The surface this antibody covered, on a DUF982 domain-containing protein from Ciceribacter, combined helices, a short stretch of strand and loops, with charged side chains bordering nonpolar ones. All the structures and outcomes here were computed, and none was measured.

Target: MEDHMNELHITWCKPVIIRLPSGLTRRFDGPYEAKDFLENEWPLRRGRHRDNASRQCEAALKRIGSAEIAREAFIAAAIEADCYDTGEIAAAA

Starting antibody: VH: EVKLEESGGGLVQPGGSMKLSCVASGIVFSRKHMSWVRQSPEKGLEWVAEIKPKVKDYATHYAASVKGRFTISRDDSKSSVYLQMNNLRPEDTGIYYCTTRPGKLTSKDYWGQGTSLTVSS VL: DIVLTQSPASLAVSLGQRATISCRASESLVEDGYSALNWFQQRPGQPPKLLIYAATNLASGVPARFSGSGSGTDFSLNIHPMEEDDTAMYFCQQLKSDVSTFGGGTKLEIK

A model of the two together, with the target as the first chain:
Amino acid sequence: MEDHMNELHITWCKPVIIRLPSGLTRRFDGPYEAKDFLENEWPLRRGRHRDNASRQCEAALKRIGSAEIAREAFIAAAIEADCYDTGEIAAAA
Amino acid sequence: EVKLEESGGGLVQPGGSMKLSCVASGIVFSRKHMSWVRQSPEKGLEWVAEIKPKVKDYATHYAASVKGRFTISRDDSKSSVYLQMNNLRPEDTGIYYCTTRPGKLTSKDYWGQGTSLTVSS
Amino acid sequence: DIVLTQSPASLAVSLGQRATISCRASESLVEDGYSALNWFQQRPGQPPKLLIYAATNLASGVPARFSGSGSGTDFSLNIHPMEEDDTAMYFCQQLKSDVSTFGGGTKLEIK
């Protein structure tokens, strides 16, 4: 059943924008790029929300977890790391 | 549109108590750091207290001048932040603003119009 | 608490000229490669408004005639060219500590 799962990269309904300590912004369209960044370039060495975001992104990529749950977990990790732009206004659900 | 509305100010005698409220709309309140900042002609702007979002375990921090007397709290279900002020002193007199902490890296802040507190005999 | 000392306390500048306001911190404000210092403008009868964050970055909607400079302990806000709408109080704020503080403010007016 691997071919059923290989069709397309999973994307989020809305991207997540991270503001790094350097002033640079990064845009994440889905759990693949987010997980890679959490593991390789994340500004905090450790954090429970970073760890949960990595797990939720992996679960979404394996199609055993929700992509939107992974998005919320990634936002929580960004808040934990002080790199989520608090000026954003979320769309109404 | 983003709106922060403070209430609960007024006249109180030294040693008294007062509770301020601030209701927010147009923001994802549960994700925001919320703060109280006060202003008087004698002292200018003075940061008073902050309460962090749920992700940061609702941690609280206080200016030395109010620690032990003031308590900040929040109710995310009501999009509200509160400031309980006990043992008030004349030097607590001023305009109290509710604001979102701009964050170390945020590009936009939001402030209410303020509520006035007068502590006088 | 980190003390912020602003200078001058009051400044008058002719239209079209440069205004410079200084803020000095009692200890370094460097955090992860940037300085945790904000600048605010407060016009009469209004709440403060963010102008500059992280010492040098313009806040949303702020005209390019405002600029911030400095790092560590010494910071400046520059306004060039000076316009009538810039008559206000200006405050610096540090966010290095979880216990934030403001500078004493600078009154800026047209000469």

Binder residues carry HC or LC, for heavy or light chain, and are numbered sequentially along each chain. Residues without a prefix are the target's. The template means the best design so far.

## Design 1

HC K32R+K56F+S107T with LC Y34F was predicted to diminish binding sharply. In the template, HC Lys32 hydrogen-bonded to the Thr86 backbone, HC Lys56 formed a salt bridge with Asp82, and LC Tyr34 rested on Pro21. The variant could not be placed reliably, and no single substitution could be blamed.

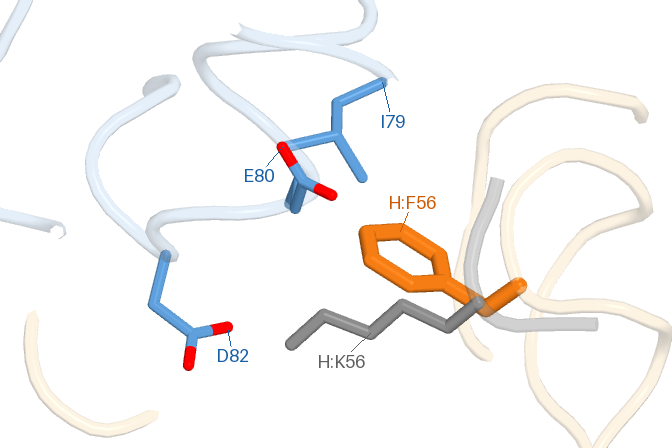
HC K56F overlaid on the template's pose near Ile79, Glu80 and Asp82, with the old side chain gray, the new one orange and the target blue. The close-ups each come from a single predicted structure, whose polar contacts are dashed; a bond that most other predictions lack is treated as absent in the text.

## Design 2

HC V55T+S107Y with LC D32L+Y53D was expected to hurt badly. HC Val55 had nestled against His49, Ala76, Ile79 and Glu80, while LC Tyr53 hydrogen-bonded to Arg19. Threonine's hydroxyl may have suited the partly nonpolar valine site poorly, but no dependable pose emerged to check this.

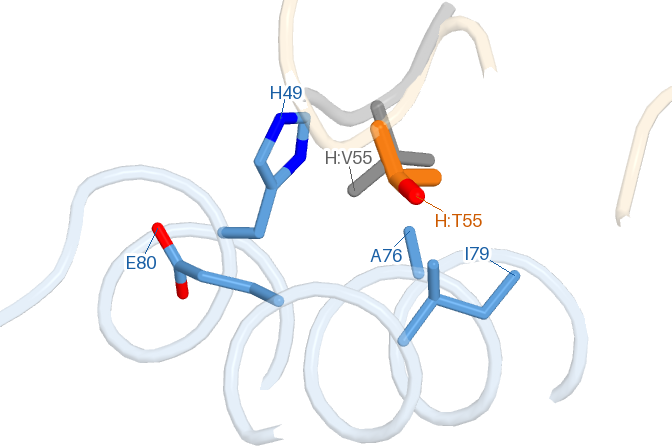
HC V55T overlaid on the template's pose near His49, Ala76, Ile79 and Glu80.

## Design 3

HC G26L+L105F+S107L with LC D32E was predicted to diminish binding greatly. HC Leu105 had lain against Arg19, Leu20 and Pro21, and the other three positions only grazed the target. All four residues grew, so crowding was possible, though the pose was too uncertain to tell.

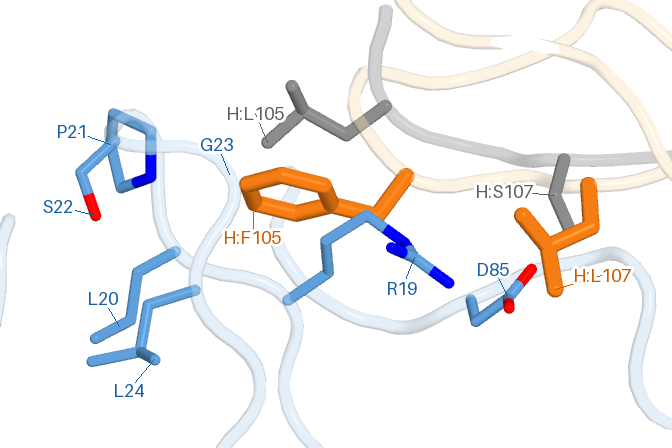
HC L105F+S107L overlaid on the template's pose near Arg19, Leu20, Pro21 and Asp85.

## Design 4

On its own, HC K56F was expected to hurt severely, and it left no trustworthy pose. In CDR-H2, the lysine had lain along Glu80 and paired with Asp82. Phenylalanine offers no charge to those acids, a loss that could by itself account for Design 1.

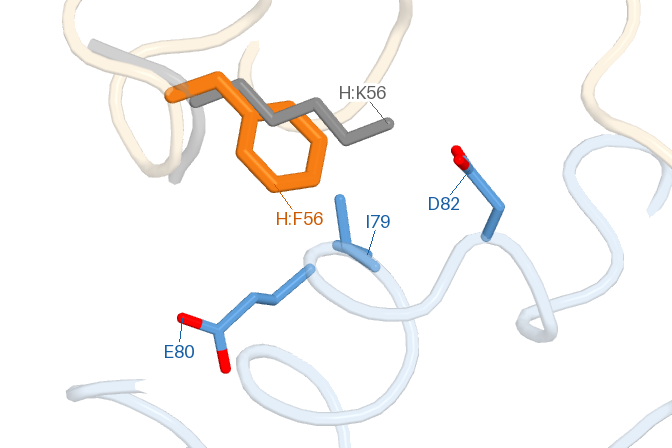
HC K56F overlaid on the template's pose beside Glu80 and Asp82.

## Design 5

HC K32Q, in CDR-H1, was predicted to boost binding, and became the template. Like lysine, glutamine leaned on Thr86 and hydrogen-bonded to its backbone. The site evidently needed no positive charge, but the unchanged contacts did not explain the gain.

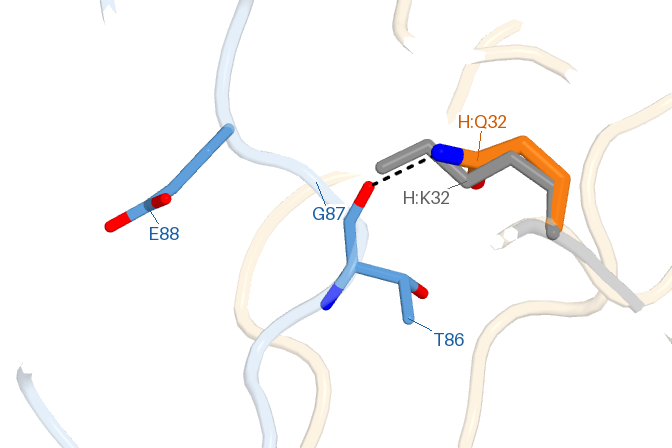
HC K32Q beside Thr86, Gly87 and Glu88.

## Design 6

A steep fall in binding was predicted for HC P53R+K108D with LC Y34R+Y53V. HC Pro53 had skimmed Ile79, an unpromising neighbor for a long, charged arginine, and valine could not reproduce LC Tyr53's hydrogen bond to Arg19. Without a credible pose, the cause stayed open.

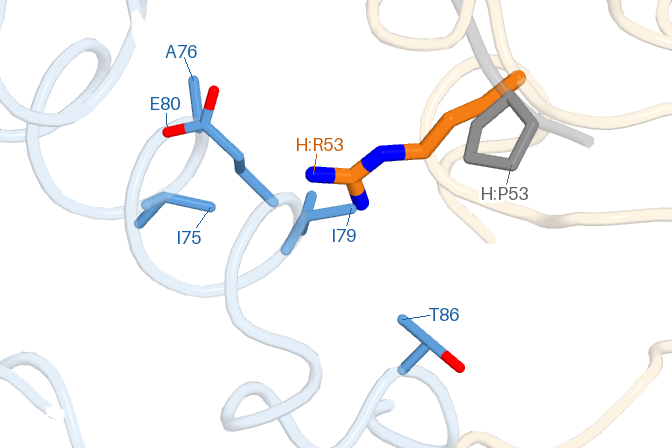
HC P53R overlaid on the template's pose near Ile75, Ala76 and Ile79.

## Design 7

HC R31Y+P102G with LC V30A+G33N was expected to help, and all four substitutions were carried forward. HC Arg31 had paired with Glu72 but also sat near the positive Arg71. Tyrosine gave up the salt bridge, escaped that repulsion, and spread over Ile75, Ile79, Tyr84 and Thr86, a plausible bed for an aromatic ring. LC Asn33 reached Pro21, HC Gly102 brushed Thr86, and LC Ala30 stayed clear. The credit could not be divided.

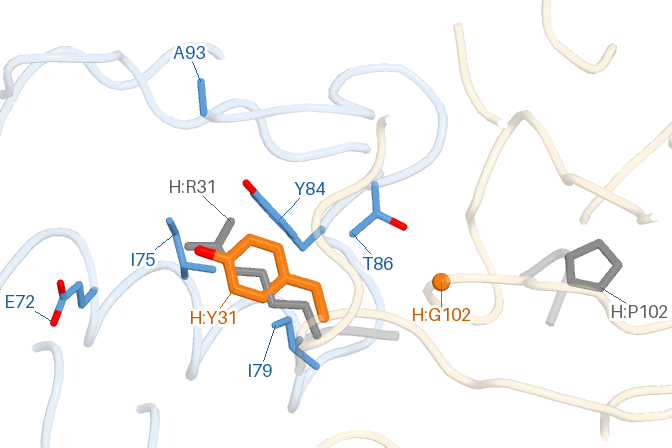
HC R31Y+P102G with Glu72, Ile75, Ile79, Tyr84 and Thr86.

## Design 8

HC P53L with LC Y34I was predicted to diminish binding. The leucine pressed more closely on Ile79, and the isoleucine kept the contact with Pro21. However, HC Tyr31 left Tyr84 and Thr86 for Ile89, so the new packing may have cost a better arrangement nearby.

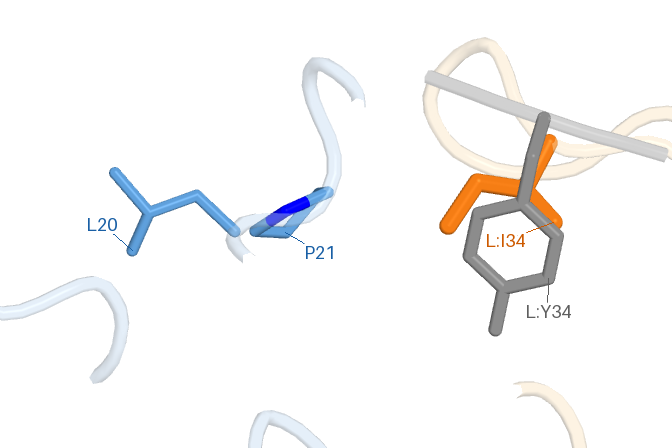
LC Y34I near Leu20 and Pro21, with the template overlaid on the new pose.

## Design 9

HC I27R+Y110M was expected to hurt a great deal. HC Ile27 had rested on Ala90, and HC Tyr110 had hydrogen-bonded to the Gly87 backbone. Neither replacement held a contact, which probably loosened this edge of the interface.

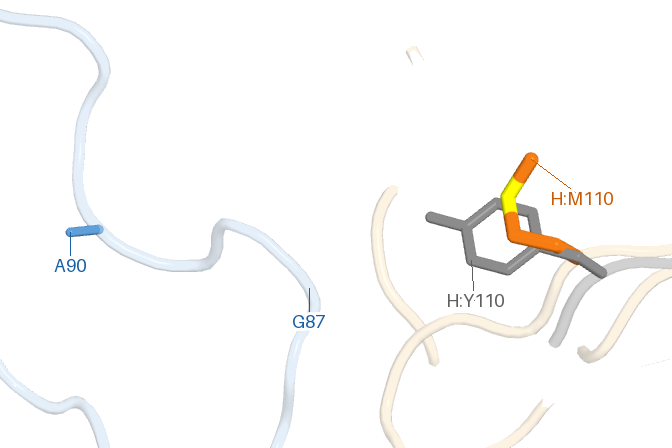
HC Y110M near Gly87 and Ala90.

## Design 10

A boost in binding was predicted for HC L105F with LC Y53K, and the pair entered the template. In CDR-H3, leucine had rested only on Pro21, whereas phenylalanine reached Leu20, Pro21, Asp82 and Cys83. The backbones of HC Lys104 and HC Phe105 both gained hydrogen bonds to the Asp82 backbone, apparently outweighing LC Tyr53's lost hold on Arg19. Neither substitution was tested alone, and HC L105F had also appeared in Design 3, so context seemed to matter.

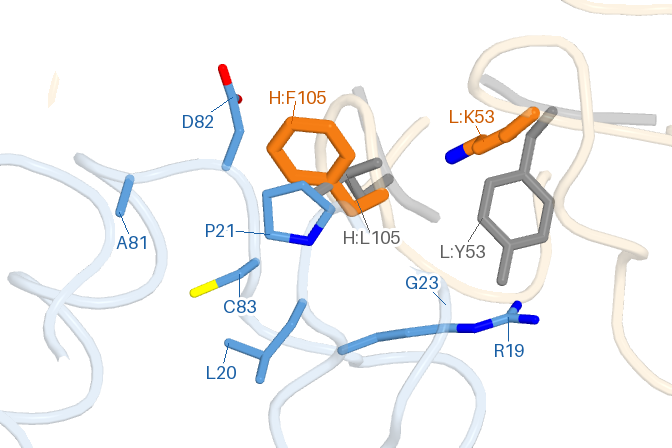
HC L105F and LC Y53K with Arg19, Leu20, Pro21, Asp82 and Cys83.

## Design 11

HC G103L+Y110H was expected to hurt. Where glycine had just grazed Asp82, leucine met Ile79, Asp82 and Tyr84, and the histidine hydrogen-bonded to Glu88. Yet both CDR-H3 backbone bonds to Asp82 vanished, suggesting that they were worth more than the new contacts.

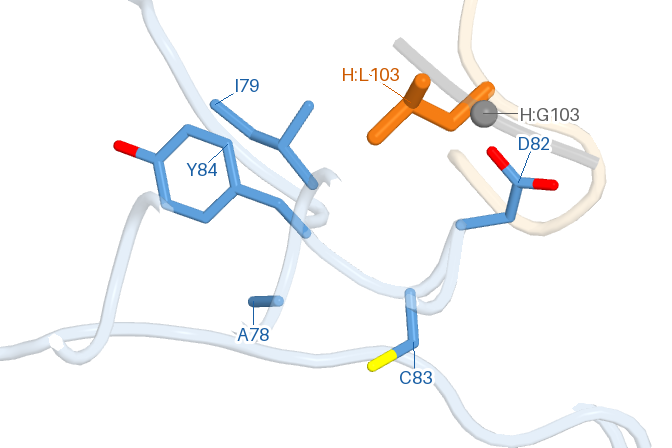
HC G103L among Ile79, Asp82 and Tyr84.

## Design 12

For HC D57L with LC Y34F, the prediction was diminished binding. Leucine could not replace HC Asp57's salt bridge with Arg48. The phenylalanine settled against Pro21, but the backbone bonds to Asp82 disappeared again, and either loss may have mattered.

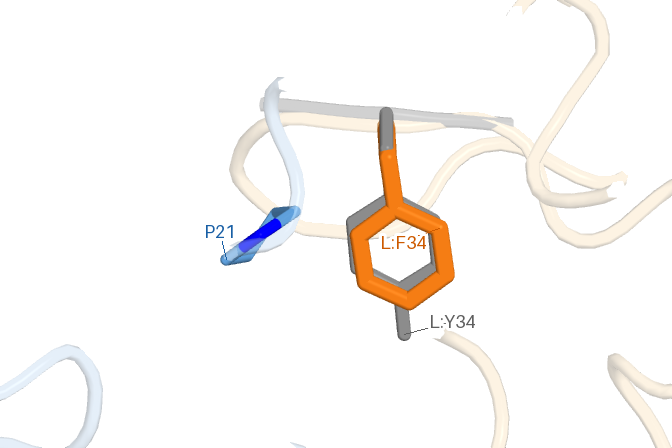
LC Y34F beside Pro21.

## Design 13

HC G103Q alone was expected to hurt. Glutamine lay against Asp82 and Tyr84 and hydrogen-bonded to the Cys83 and Tyr84 backbones, but HC Lys104 lost its backbone bond to Asp82. Glycine's small size or flexibility probably let the loop seat itself.

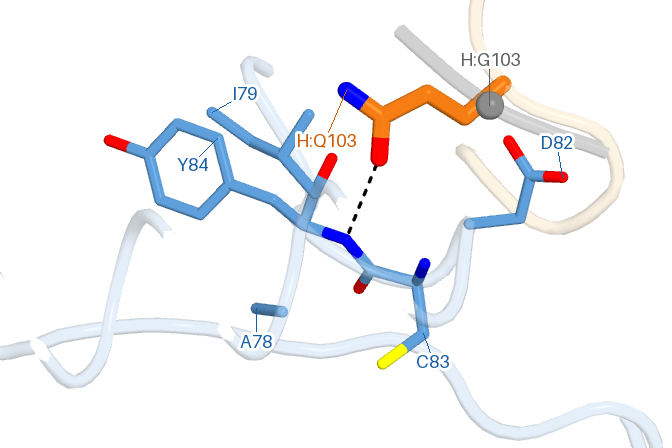
HC G103Q among Asp82, Cys83 and Tyr84.

## Design 14

HC G102A+T106R with LC N57H+L58S was predicted to diminish binding markedly. The alanine gained packing on Tyr84 and Thr86, and the histidine preserved a bond to the Pro21 backbone. But arginine gave up HC Thr106's close fit against Asp85, LC Ser58 lost the backbone bond to Arg19, and HC Phe105 withdrew from Asp82 and Cys83. CDR-H3 seemed to have been unseated.

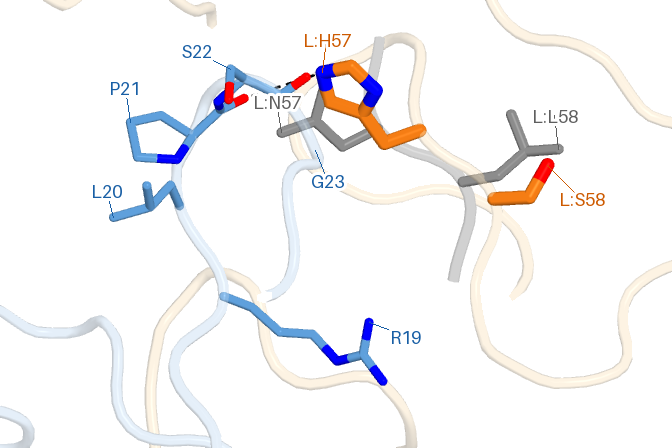
LC N57H+L58S along Arg19, Pro21, Ser22 and Gly23.

## Design 15

HC G103R+Y110E was expected to hurt heavily. The old residues had lightly touched Asp82, Gly87 and Ala90, and the new ones made no lasting contact. Both backbone bonds to Asp82 broke, consistent with HC position 103 accommodating side chains poorly, though the glutamate may have contributed.

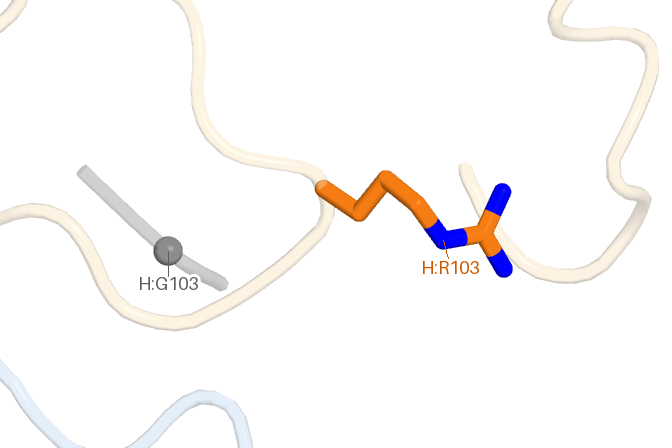
HC G103R, with the template overlaid on the new pose and no target residue near enough to draw.

## What the target wants

Design 10 was the best overall, with a confidently modelled interface and far better predicted binding than the start. It carried HC R31Y+K32Q+P102G+L105F and LC V30A+G33N+Y53K.

Final antibody: VH: EVKLEESGGGLVQPGGSMKLSCVASGIVFSYQHMSWVRQSPEKGLEWVAEIKPKVKDYATHYAASVKGRFTISRDDSKSSVYLQMNNLRPEDTGIYYCTTRGGKFTSKDYWGQGTSLTVSS VL: DIVLTQSPASLAVSLGQRATISCRASESLAEDNYSALNWFQQRPGQPPKLLIKAATNLASGVPARFSGSGSGTDFSLNIHPMEEDDTAMYFCQQLKSDVSTFGGGTKLEIK

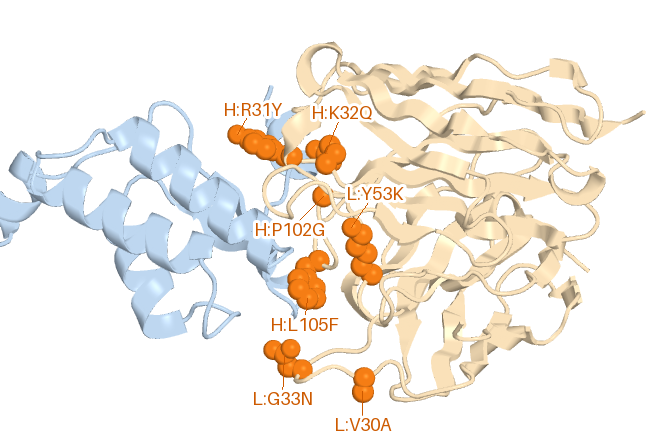
The final complex, with the target pale blue, the binder pale orange and the side chains changed from the start as orange spheres.

The predictions favored a binder built around Asp82, with HC Lys56 and HC Arg101 meeting its charge and the backbones of HC Lys104 and HC Phe105 bonding to its backbone. Around this center they favored aromatic rings at HC 31, over Ile75, Ile79 and Tyr84, and at HC 105, against Leu20 and Pro21, although both arrived with other substitutions. Neutral glutamine was preferred to lysine at HC 32.

The favored design also kept nonpolar HC Val55 on the helices, acidic HC Asp57 opposite Arg48, small polar HC Thr106 and HC Ser107 at Asp85, and LC Asn57 and LC Leu58 bonding to Pro21 and Arg19. The predictions argued against swapping HC Lys56 for an uncharged ring, replacing HC Gly103, or adding contacts at the expense of the backbone bonds to Asp82.